Researcher: The binder covers a helical patch and the adjoining loop near the C-terminal end of the target, a heavy metal transporter from Actinomycetota, or possibly one domain of it.

The target sequence is: MSEQQWSATGLTCGHCSQSVTKNLSALAGVTSVNIDVKPDEASHITTIADRDLSADEVFGALRASGNYVLVR

The starting nanobody is: QWQLVESGGGLVQAGGSLRLSCTASGFTIRDYFLGWYRQTAGNEREWVALIGLENLTFYADSVKGRFTISRDNAKNTVYLQMNSLKPEDTAVYYCTAMSIYPDYDEPYEYWGQGTPVTVSS

Here is the predicted structure of the unmutated complex.
């Protein structure tokens, strides 16, 4: 299992985190998603998958949920 | 000066097809995440199709199986092939180029002016 950390801005509510969780969980091999929502700063996203996820696909899943931006 | 220019929109009968093109100038699309969005009057823009730097694609459920996004980095162009069109696909279609990790010196997003698509029943 691969555990990865992502930081994203723009998440402001619990509804936002539910949509992001749904779309990230739909990526192939993802078994777990946890989001620590920070409305006025970068939120912390933890993914557990049977492979390494690329920033490309994580961004796509986020963008399919809303106007969220990855930060390093 | 940067620019994204859409073309290929128009009037089409339900069940027909259109191919939208979006050509960039002033920057190269190779380093950007690309997408097509659409907007109807009085509503927010909604995503339609997205394509990553390594050609991973995403489609909204309402268009899955009917629309295909592609990119041609050599022509600096992103495409949306729209098949089996329905009246509910009627909208202004916008292309966008988005930075995955925006730096303080880079634009977050570029947007085109839009190309109208009307699907009659």
């Amino acid at each position: 299992m691969s555990e990865q950390q992502w930081s994203a801005t723009g998440l402001t509510c619990g509804h936002c985190s539910q949509s992001v969780t749904k779309n990230l969980s739909a990526l192939a091999g993802v078994t777990s998603v946890n989001i620590d929502v920070k409305p006025d700063e970068a939120s912390h996203i933890t993914t557990i998958a049977d492979r390494d996820l690329s920033a490309d696909e994580v961004f796509g899943a986020l963008r399919a949920s809303g106007n969220y931006v990855l930060v390093r | 000066q940067w620019q994204l220019v859409e073309s290929g929109g128009g009037l089409v009968q339900a069940g027909g097809s259109l191919r939208l093109s979006c050509t960039a100038s002033g920057f190269t699309i190779r380093d950007y995440f690309l997408g097509w969005y659409r907007q109807t009057a009085g509503n927010e823009r909604e995503w339609v199709a997205l394509i990553g730097l390594e050609n991973l694609t995403f489609y909204a459920d309402s268009v899955k199986g009917r629309f295909t996004i592609s990119r041609d980095n050599a022509k600096n162009t992103v495409y949306l092939q729209m098949n089996s069109l329905k009246p509910e696909d009627t909208a202004v279609y916008y292309c966008t180029a988005m930075s995955i990790y925006p730096d303080y010196d880079e634009p977050y997003e570029y947007w085109g002016q839009g190309t109208p698509v009307t699907v009659s029943s």

How do they meet?

Modeller: The structures and binding effects I describe are all computed, not measured. Numbering runs sequentially along each chain, without an antibody scheme. The binder's F33, M98 and I100 gather around target F59, while its Y37 and E109 engage target R63. CDR2 lies beside target D56 and E57, and CDR3 reaches the loop. The best design so far is the reference, and each round starts from it.

Researcher: The binder's I100 touches target D56 and F59. Would binding be better or worse after I100L?

Modeller: Worse, by prediction, so the reference stays. Leucine keeps target F59 but trades D56 for A55. Its different branching may fit less well in this version of CDR3.

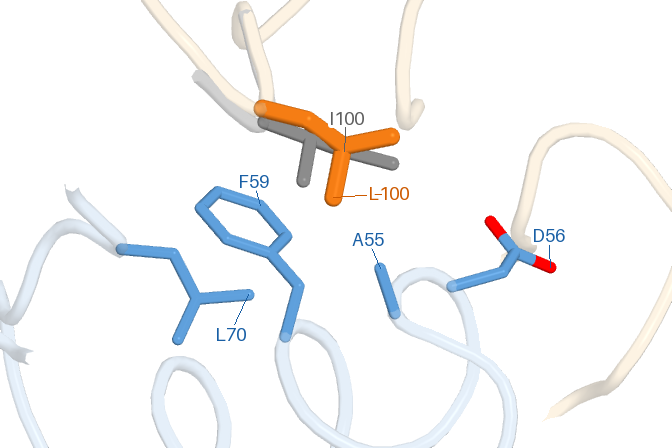
I100L near target A55, D56, F59 and L70, with the old side chain gray, the new one orange and target residues blue. In every panel, a dashed line is a polar contact in that particular model; the text counts only contacts that most of the models share.

Researcher: F58 rests against target E57 and G60, M98 against target F59 and R63, and I100 against target D56 and F59. Is F58S/M98Q/I100W beneficial, detrimental or neutral?

Modeller: Detrimental in the model. The pose shifts: S58 only grazes target G60, Q98 hydrogen-bonds to target R63, and W100 lies against target A55, L70 and R72. The changed side-chain sizes probably disturb the fit along the helix.

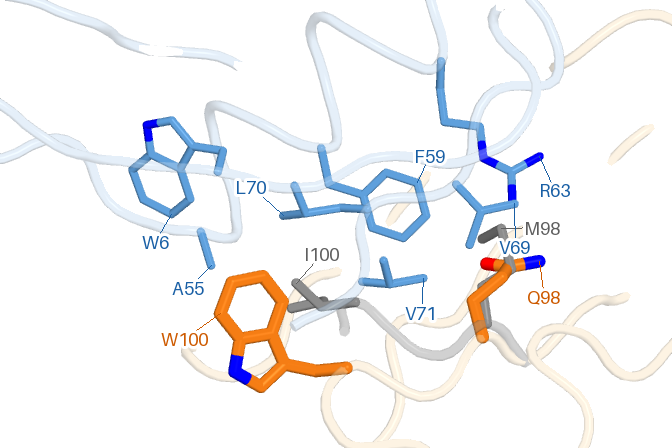
I100W and M98Q near target F59, R63 and L70, with the old binder laid onto the new pose.

Researcher: L53's backbone hydrogen-bonds to target D56, P102 touches target V69, and E109 forms a salt bridge with target R63. What is the binding consequence of L53R/P102Y/E109D?

Modeller: Enhanced binding is predicted, and this becomes the reference. R53 adds packing and a salt bridge with target D56, while D109 keeps the bridge to target R63. The backbones of Y102 and I100 now hydrogen-bond to that of target L70. Proline lacks a backbone NH, so replacing it may permit this pairing, although no mutation is isolated here.

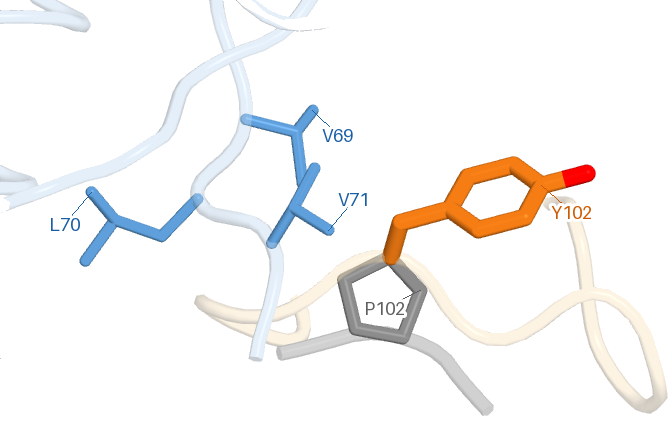
P102Y beside target V69, L70 and V71.

Researcher: F58 touches target E57 and G60, I100 touches target A55 and F59, and both I100 and Y102 pair with target L70. What does F58Q/I100A/Y102V do to affinity?

Modeller: It greatly reduces predicted affinity, and no reliable pose emerges. Removing so much hydrophobic surface is a plausible cause, but there are no dependable contacts to check.

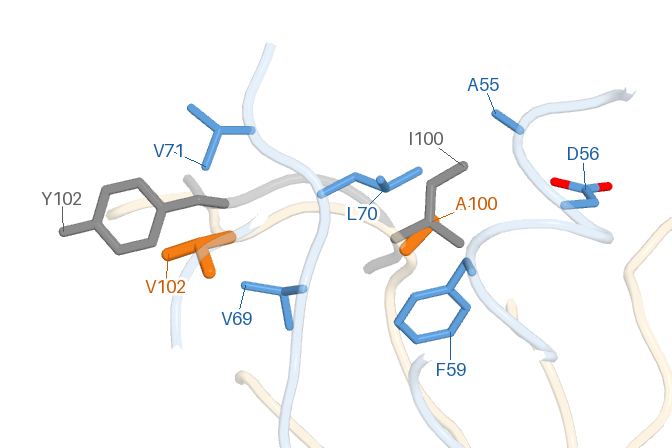
I100A and Y102V with target A55, F59 and L70.

Researcher: L34 has no stable target contact, R53 bridges to target D56, and I100 meets target A55, F59 and L70. Better or worse after L34M/R53L/I100L?

Modeller: Worse, according to the prediction. M34 makes no lasting contact either, and L100 keeps isoleucine's partners. L53 retains the backbone bond to target D56 but loses the packing and salt bridge, which is the likeliest cost.

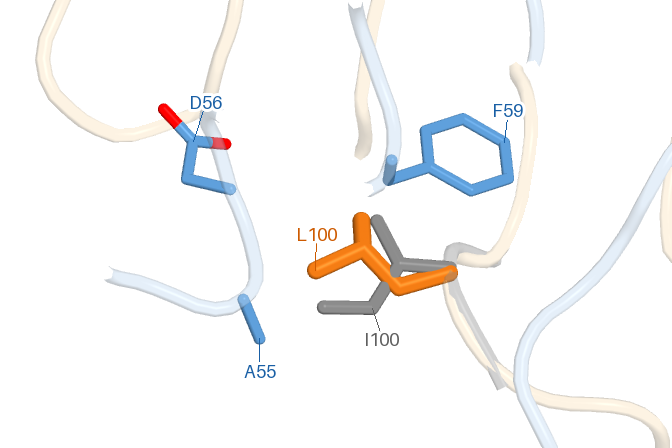
I100L beside target A55, D56 and F59.

Researcher: R53 and D109 form salt bridges with target D56 and R63 respectively, while T57 has no regular partner. Which label fits R53L/T57P/D109F?

Modeller: Strongly detrimental, as modelled. L53 still touches target D56, but neither P57 nor F109 holds a contact. Both salt bridges vanish, suggesting that hydrophobic groups are poor substitutes for these complementary charges.

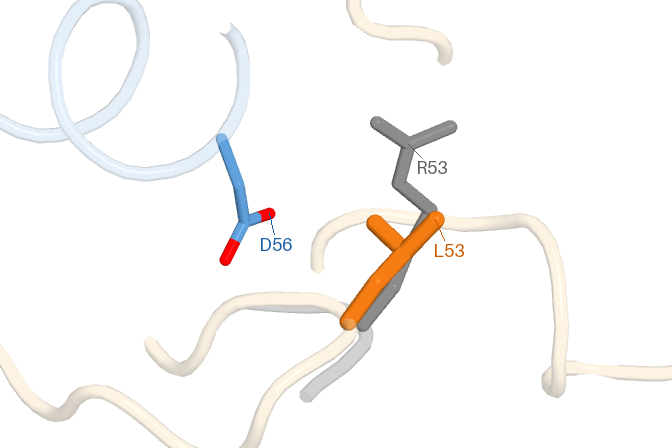
R53L beside target D56.

Researcher: F33 covers target D56, F59 and G60, Y101 lies along target L70, V71 and R72, and Y102 pairs with target L70. How would you summarise F33T/Y101F/Y102R?

Modeller: Reduced binding is expected. F101 and R102 preserve their positions' loop contacts, but T33 reaches only target F59. Hydrogen bonds from the binder's W47, R53 and I100 disappear, despite a new salt bridge from its D61 to target K22. Losing the F33 ring may loosen the wider interface.

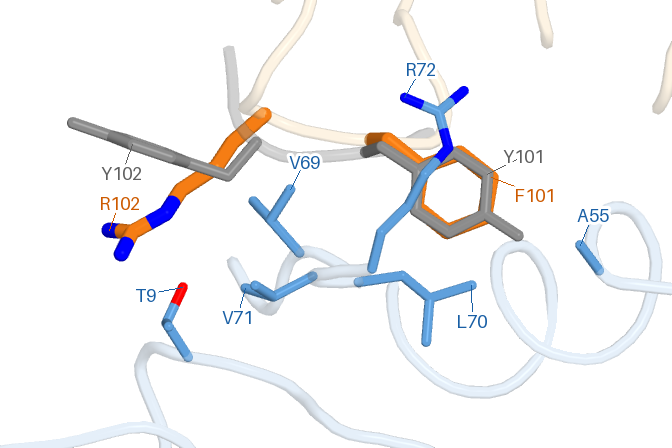
Y101F and Y102R near target V69, L70, V71 and R72.

Researcher: F33 sits over target D56, F59 and G60, G52 grazes target D56, and Y101 follows target L70 to R72. What happens to affinity with F33L/G52E/Y101S?

Modeller: Computed affinity falls sharply, and the binder cannot be placed with confidence. Losing aromatic surface could contribute, as could putting a negative charge near target D56.

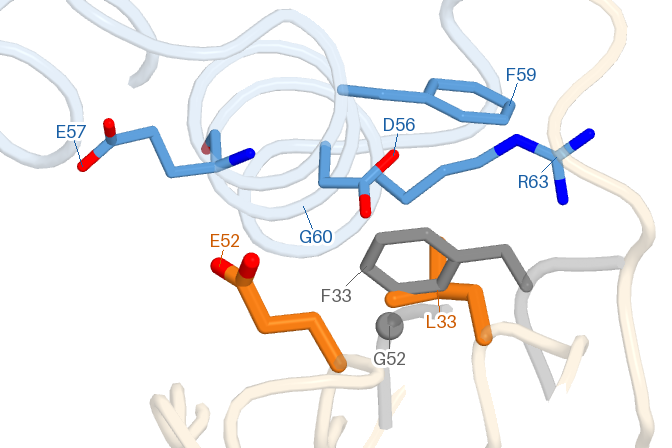
F33L and G52E with target D56, E57, F59 and G60.

Researcher: L56 touches target E57, F58 touches target E57 and G60, and I100 meets target A55, F59 and L70. Would L56T/F58Y/I100L bind better or worse?

Modeller: Worse, the model suggests. Y58 hydrogen-bonds to the backbone of target E57 and L100 adds target D56, but T56 loses its contact. The new bond may not repay the lost packing against target E57.

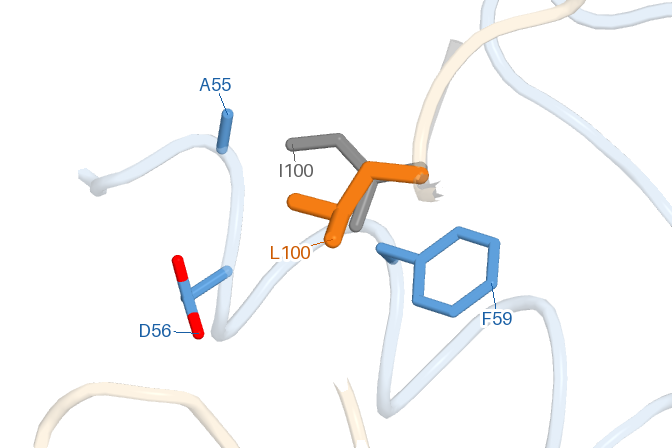
I100L with target A55, D56 and F59.

Researcher: L56 leans on target E57, S99 skims target F59 and V69, and I100 meets target A55, F59 and L70. What label does L56Y/S99M/I100W get?

Modeller: Strongly detrimental, by prediction. Y56 keeps target E57, and M99 has no lasting partner. W100 touches the same residues as isoleucine but loses the backbone bond, while Y101 lets go of target L70 and V71. Added bulk probably pushes CDR3 out of alignment.

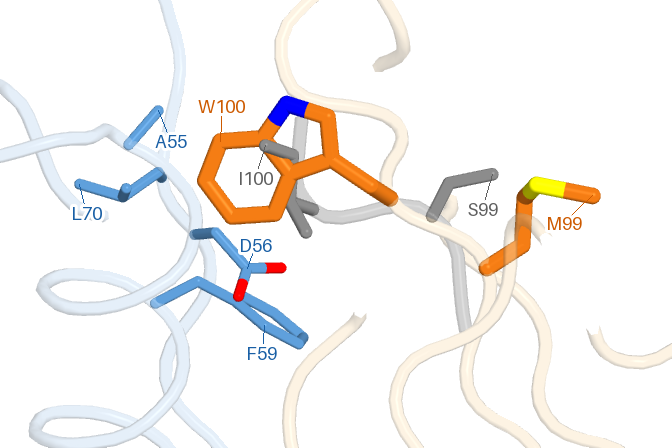
I100W and S99M near target A55, D56, F59 and L70.

Researcher: Y101 lies against target L70, V71 and R72. What is the consequence of Y101G alone?

Modeller: Reduced binding in the model. Glycine makes a backbone bond to target L70, but I100 loses its own, and the ring's packing is gone. A large side chain here seems to help hold CDR3 against the target loop.

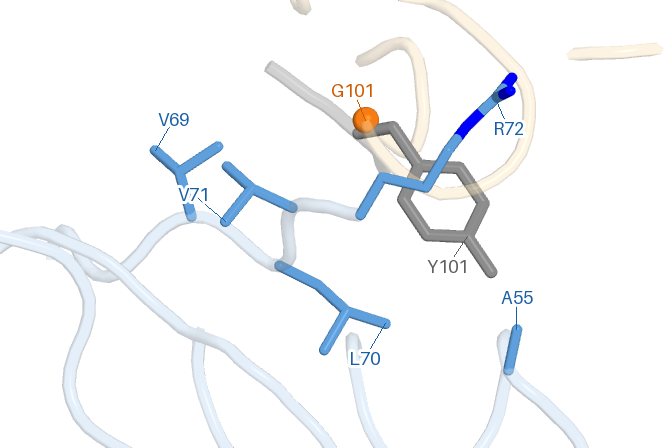
Y101G beside target L70, V71 and R72.

Researcher: In this reference, I100 touches target A55 and F59 and pairs with target L70. What does I100L alone do to affinity here?

Modeller: It leaves predicted affinity about the same, so the reference keeps isoleucine. Leucine preserves those contacts and adds target D56. The same mutation hurts the starting design, so its effect apparently depends on its surroundings, perhaps on the backbone pairing.

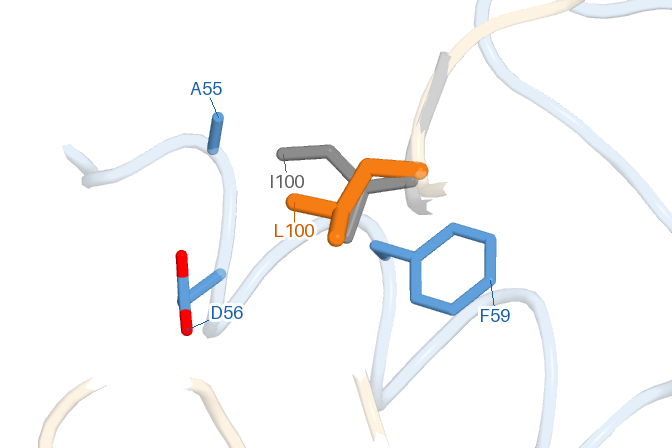
I100L against target A55, D56 and F59.

Researcher: G52 brushes target D56, M98 contacts target F59 and R63, and I100 meets target A55, F59 and L70. Better or worse after G52N/M98L/I100L?

Modeller: Far worse, as computed, with no trustworthy pose. Since I100L alone is tolerated, suspicion falls on the other mutations. Position 52 may have little room, or branched leucine may fit where flexible methionine sits only poorly.

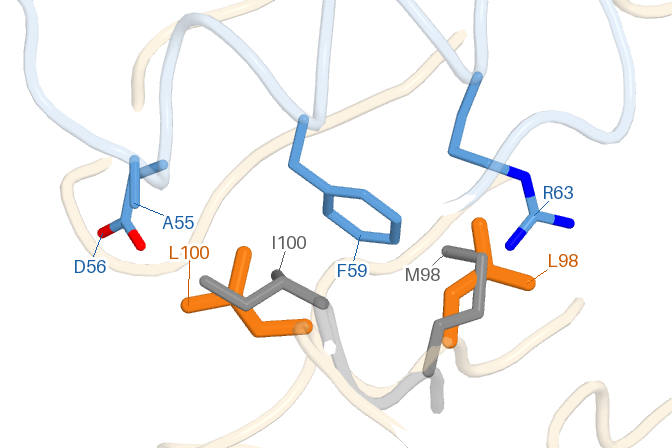
I100L and M98L with target A55, D56, F59 and R63.

Researcher: With I100 still against target A55 and F59 and bonded to target L70, is I100Y beneficial, detrimental or neutral?

Modeller: Detrimental, the prediction says. Tyrosine hydrogen-bonds to target D56, but the backbone bond to target L70 goes, as does R53's salt bridge. The larger side chain may compete with R53 for the aspartate.

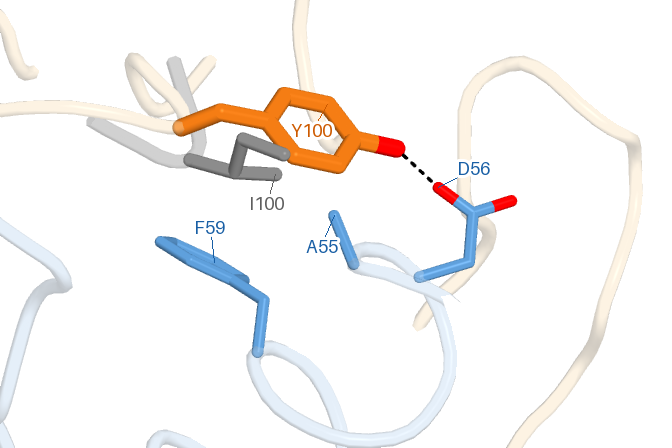
I100Y near target A55, D56 and F59.

Researcher: R53 bridges to target D56, S99 skims target F59 and V69, and Y101 covers target L70 to R72. How would you summarise R53G/S99A/Y101H?

Modeller: Greatly reduced binding is predicted. G53 keeps only its backbone bond, A99 grazes target F59, H101 misses target V71, and I100 loses its bond to target L70. Weakening the hold on helix and loop together may explain the size of the drop.

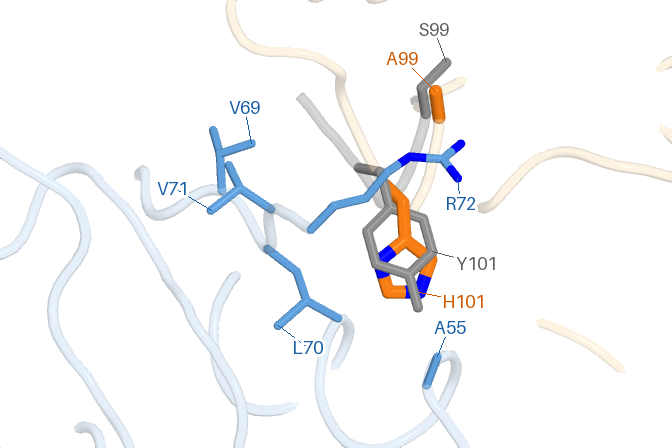
Y101H and S99A near target V69, L70, V71 and R72.

Researcher: T57 makes no persistent target contact. What does T57P do to affinity?

Modeller: It leaves modelled affinity roughly unchanged and is not carried forward. Proline has no regular partner either. This suggests that the earlier R53L/T57P/D109F loss comes mainly from replacing the charged residues.

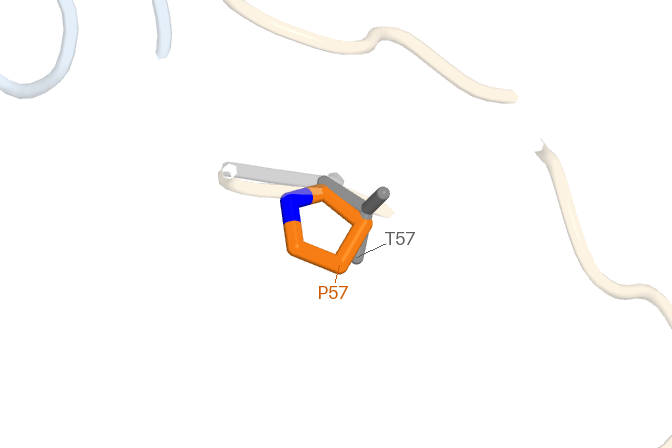
T57P, with no target residue close enough to be drawn.

Researcher: F58 touches target E57 and G60, I100 meets target A55, F59 and L70, and Y108 has no stable contact. Would F58V/I100L/Y108D bind better or worse?

Modeller: Better, by prediction, and it becomes the reference. D108 touches target V69, and both L100 and L56 gain target D56. V58 has no lasting contact, and Y101 releases target V71. With I100L neutral alone, the gain probably involves position 58, position 108 or the combination.

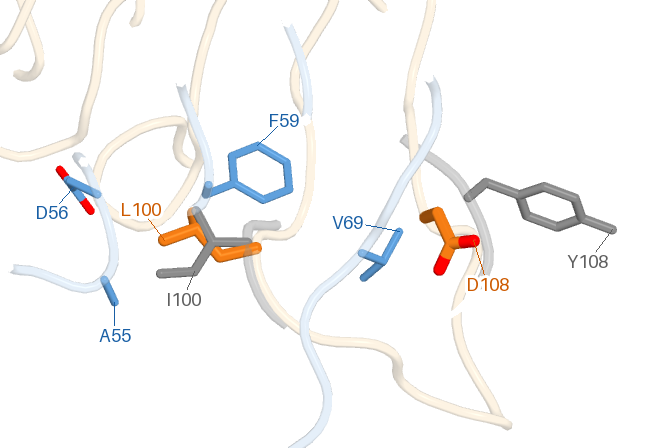
I100L and Y108D with target A55, D56, F59 and V69.

Researcher: S99 only brushes target F59 and V69. Which label fits S99N?

Modeller: Beneficial in the model, so it joins the reference. Asparagine brushes the same residues just as lightly, and the contacts do not explain the gain.

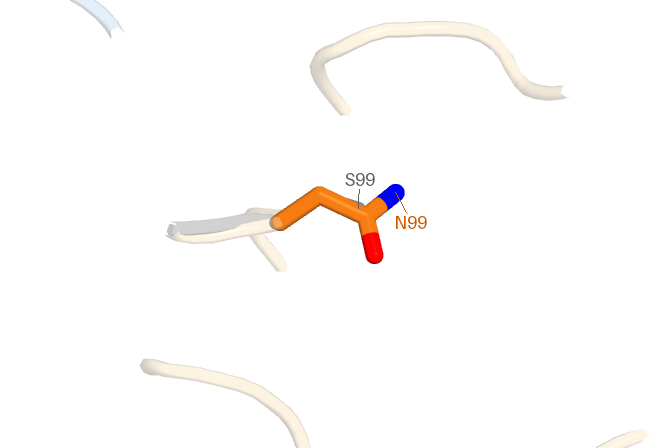
S99N, with no target residue near enough to be drawn.

Researcher: F33 covers target D56, F59 and G60, R53 bridges to target D56, and E54 grazes that same aspartate. What is the consequence of F33N/R53F/E54D?

Modeller: Greatly reduced binding is expected, and the reference stays. No dependable pose emerges, plausibly because the ring over the target helix and the neighbouring positive charge disappear together.

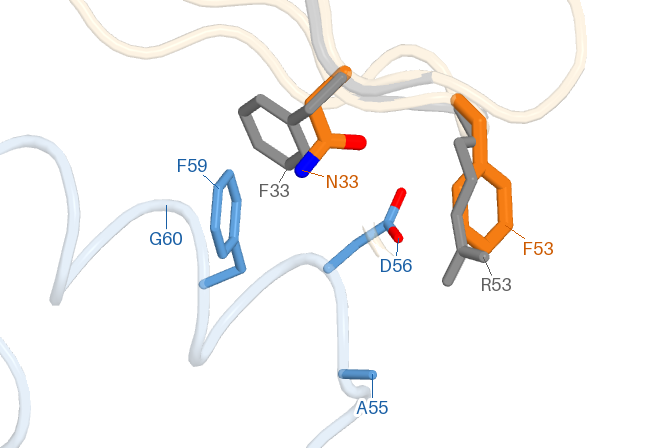
F33N and R53F near target A55, D56, F59 and G60, with the variant laid onto the earlier design's pose.

Researcher: Which design is best overall?

Modeller: The one carrying L53R/F58V/S99N/I100L/P102Y/Y108D/E109D. It is predicted to bind far better than the start, with a confidently modelled interface.

Its sequence is: QWQLVESGGGLVQAGGSLRLSCTASGFTIRDYFLGWYRQTAGNEREWVALIGRENLTVYADSVKGRFTISRDNAKNTVYLQMNSLKPEDTAVYYCTAMNLYYDYDEPDDYWGQGTPVTVSS

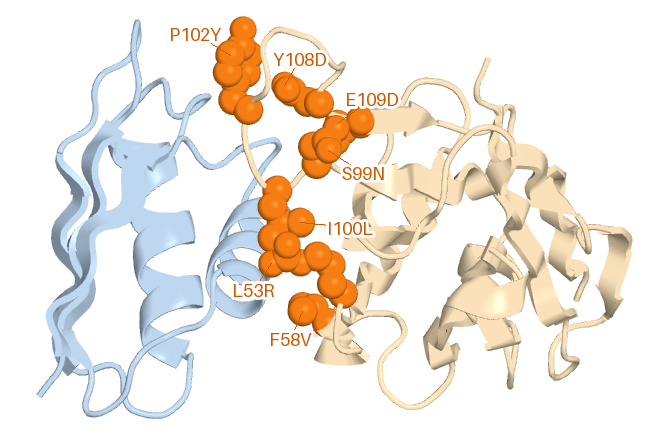
The whole final complex, with the target pale blue, the binder pale orange and side chains that differ from the start as orange spheres.

Researcher: What does this target want from a binder?

Modeller: The predictions favor hydrophobic cover for target F59, supplied by aromatic F33, flexible M98 and a medium-sized aliphatic residue at 100. They favor complementary charges on either side, with R53 facing target D56 and an acidic residue at 109 facing target R63. The binder's Y37, W47 and L50 also hold the helix, but are never varied.

Along the target loop, they favor a large aromatic side chain at binder position 101 and backbone pairing from positions 100 and 102 to target L70. N99 helps for unclear reasons, while V58 and D108 are supported only in combination.

They argue against bulky aromatics at 100 and glycine at 101. On the evidence of combined mutations, they also argue against replacing the F33 ring or giving up the salt bridges to target D56 and R63.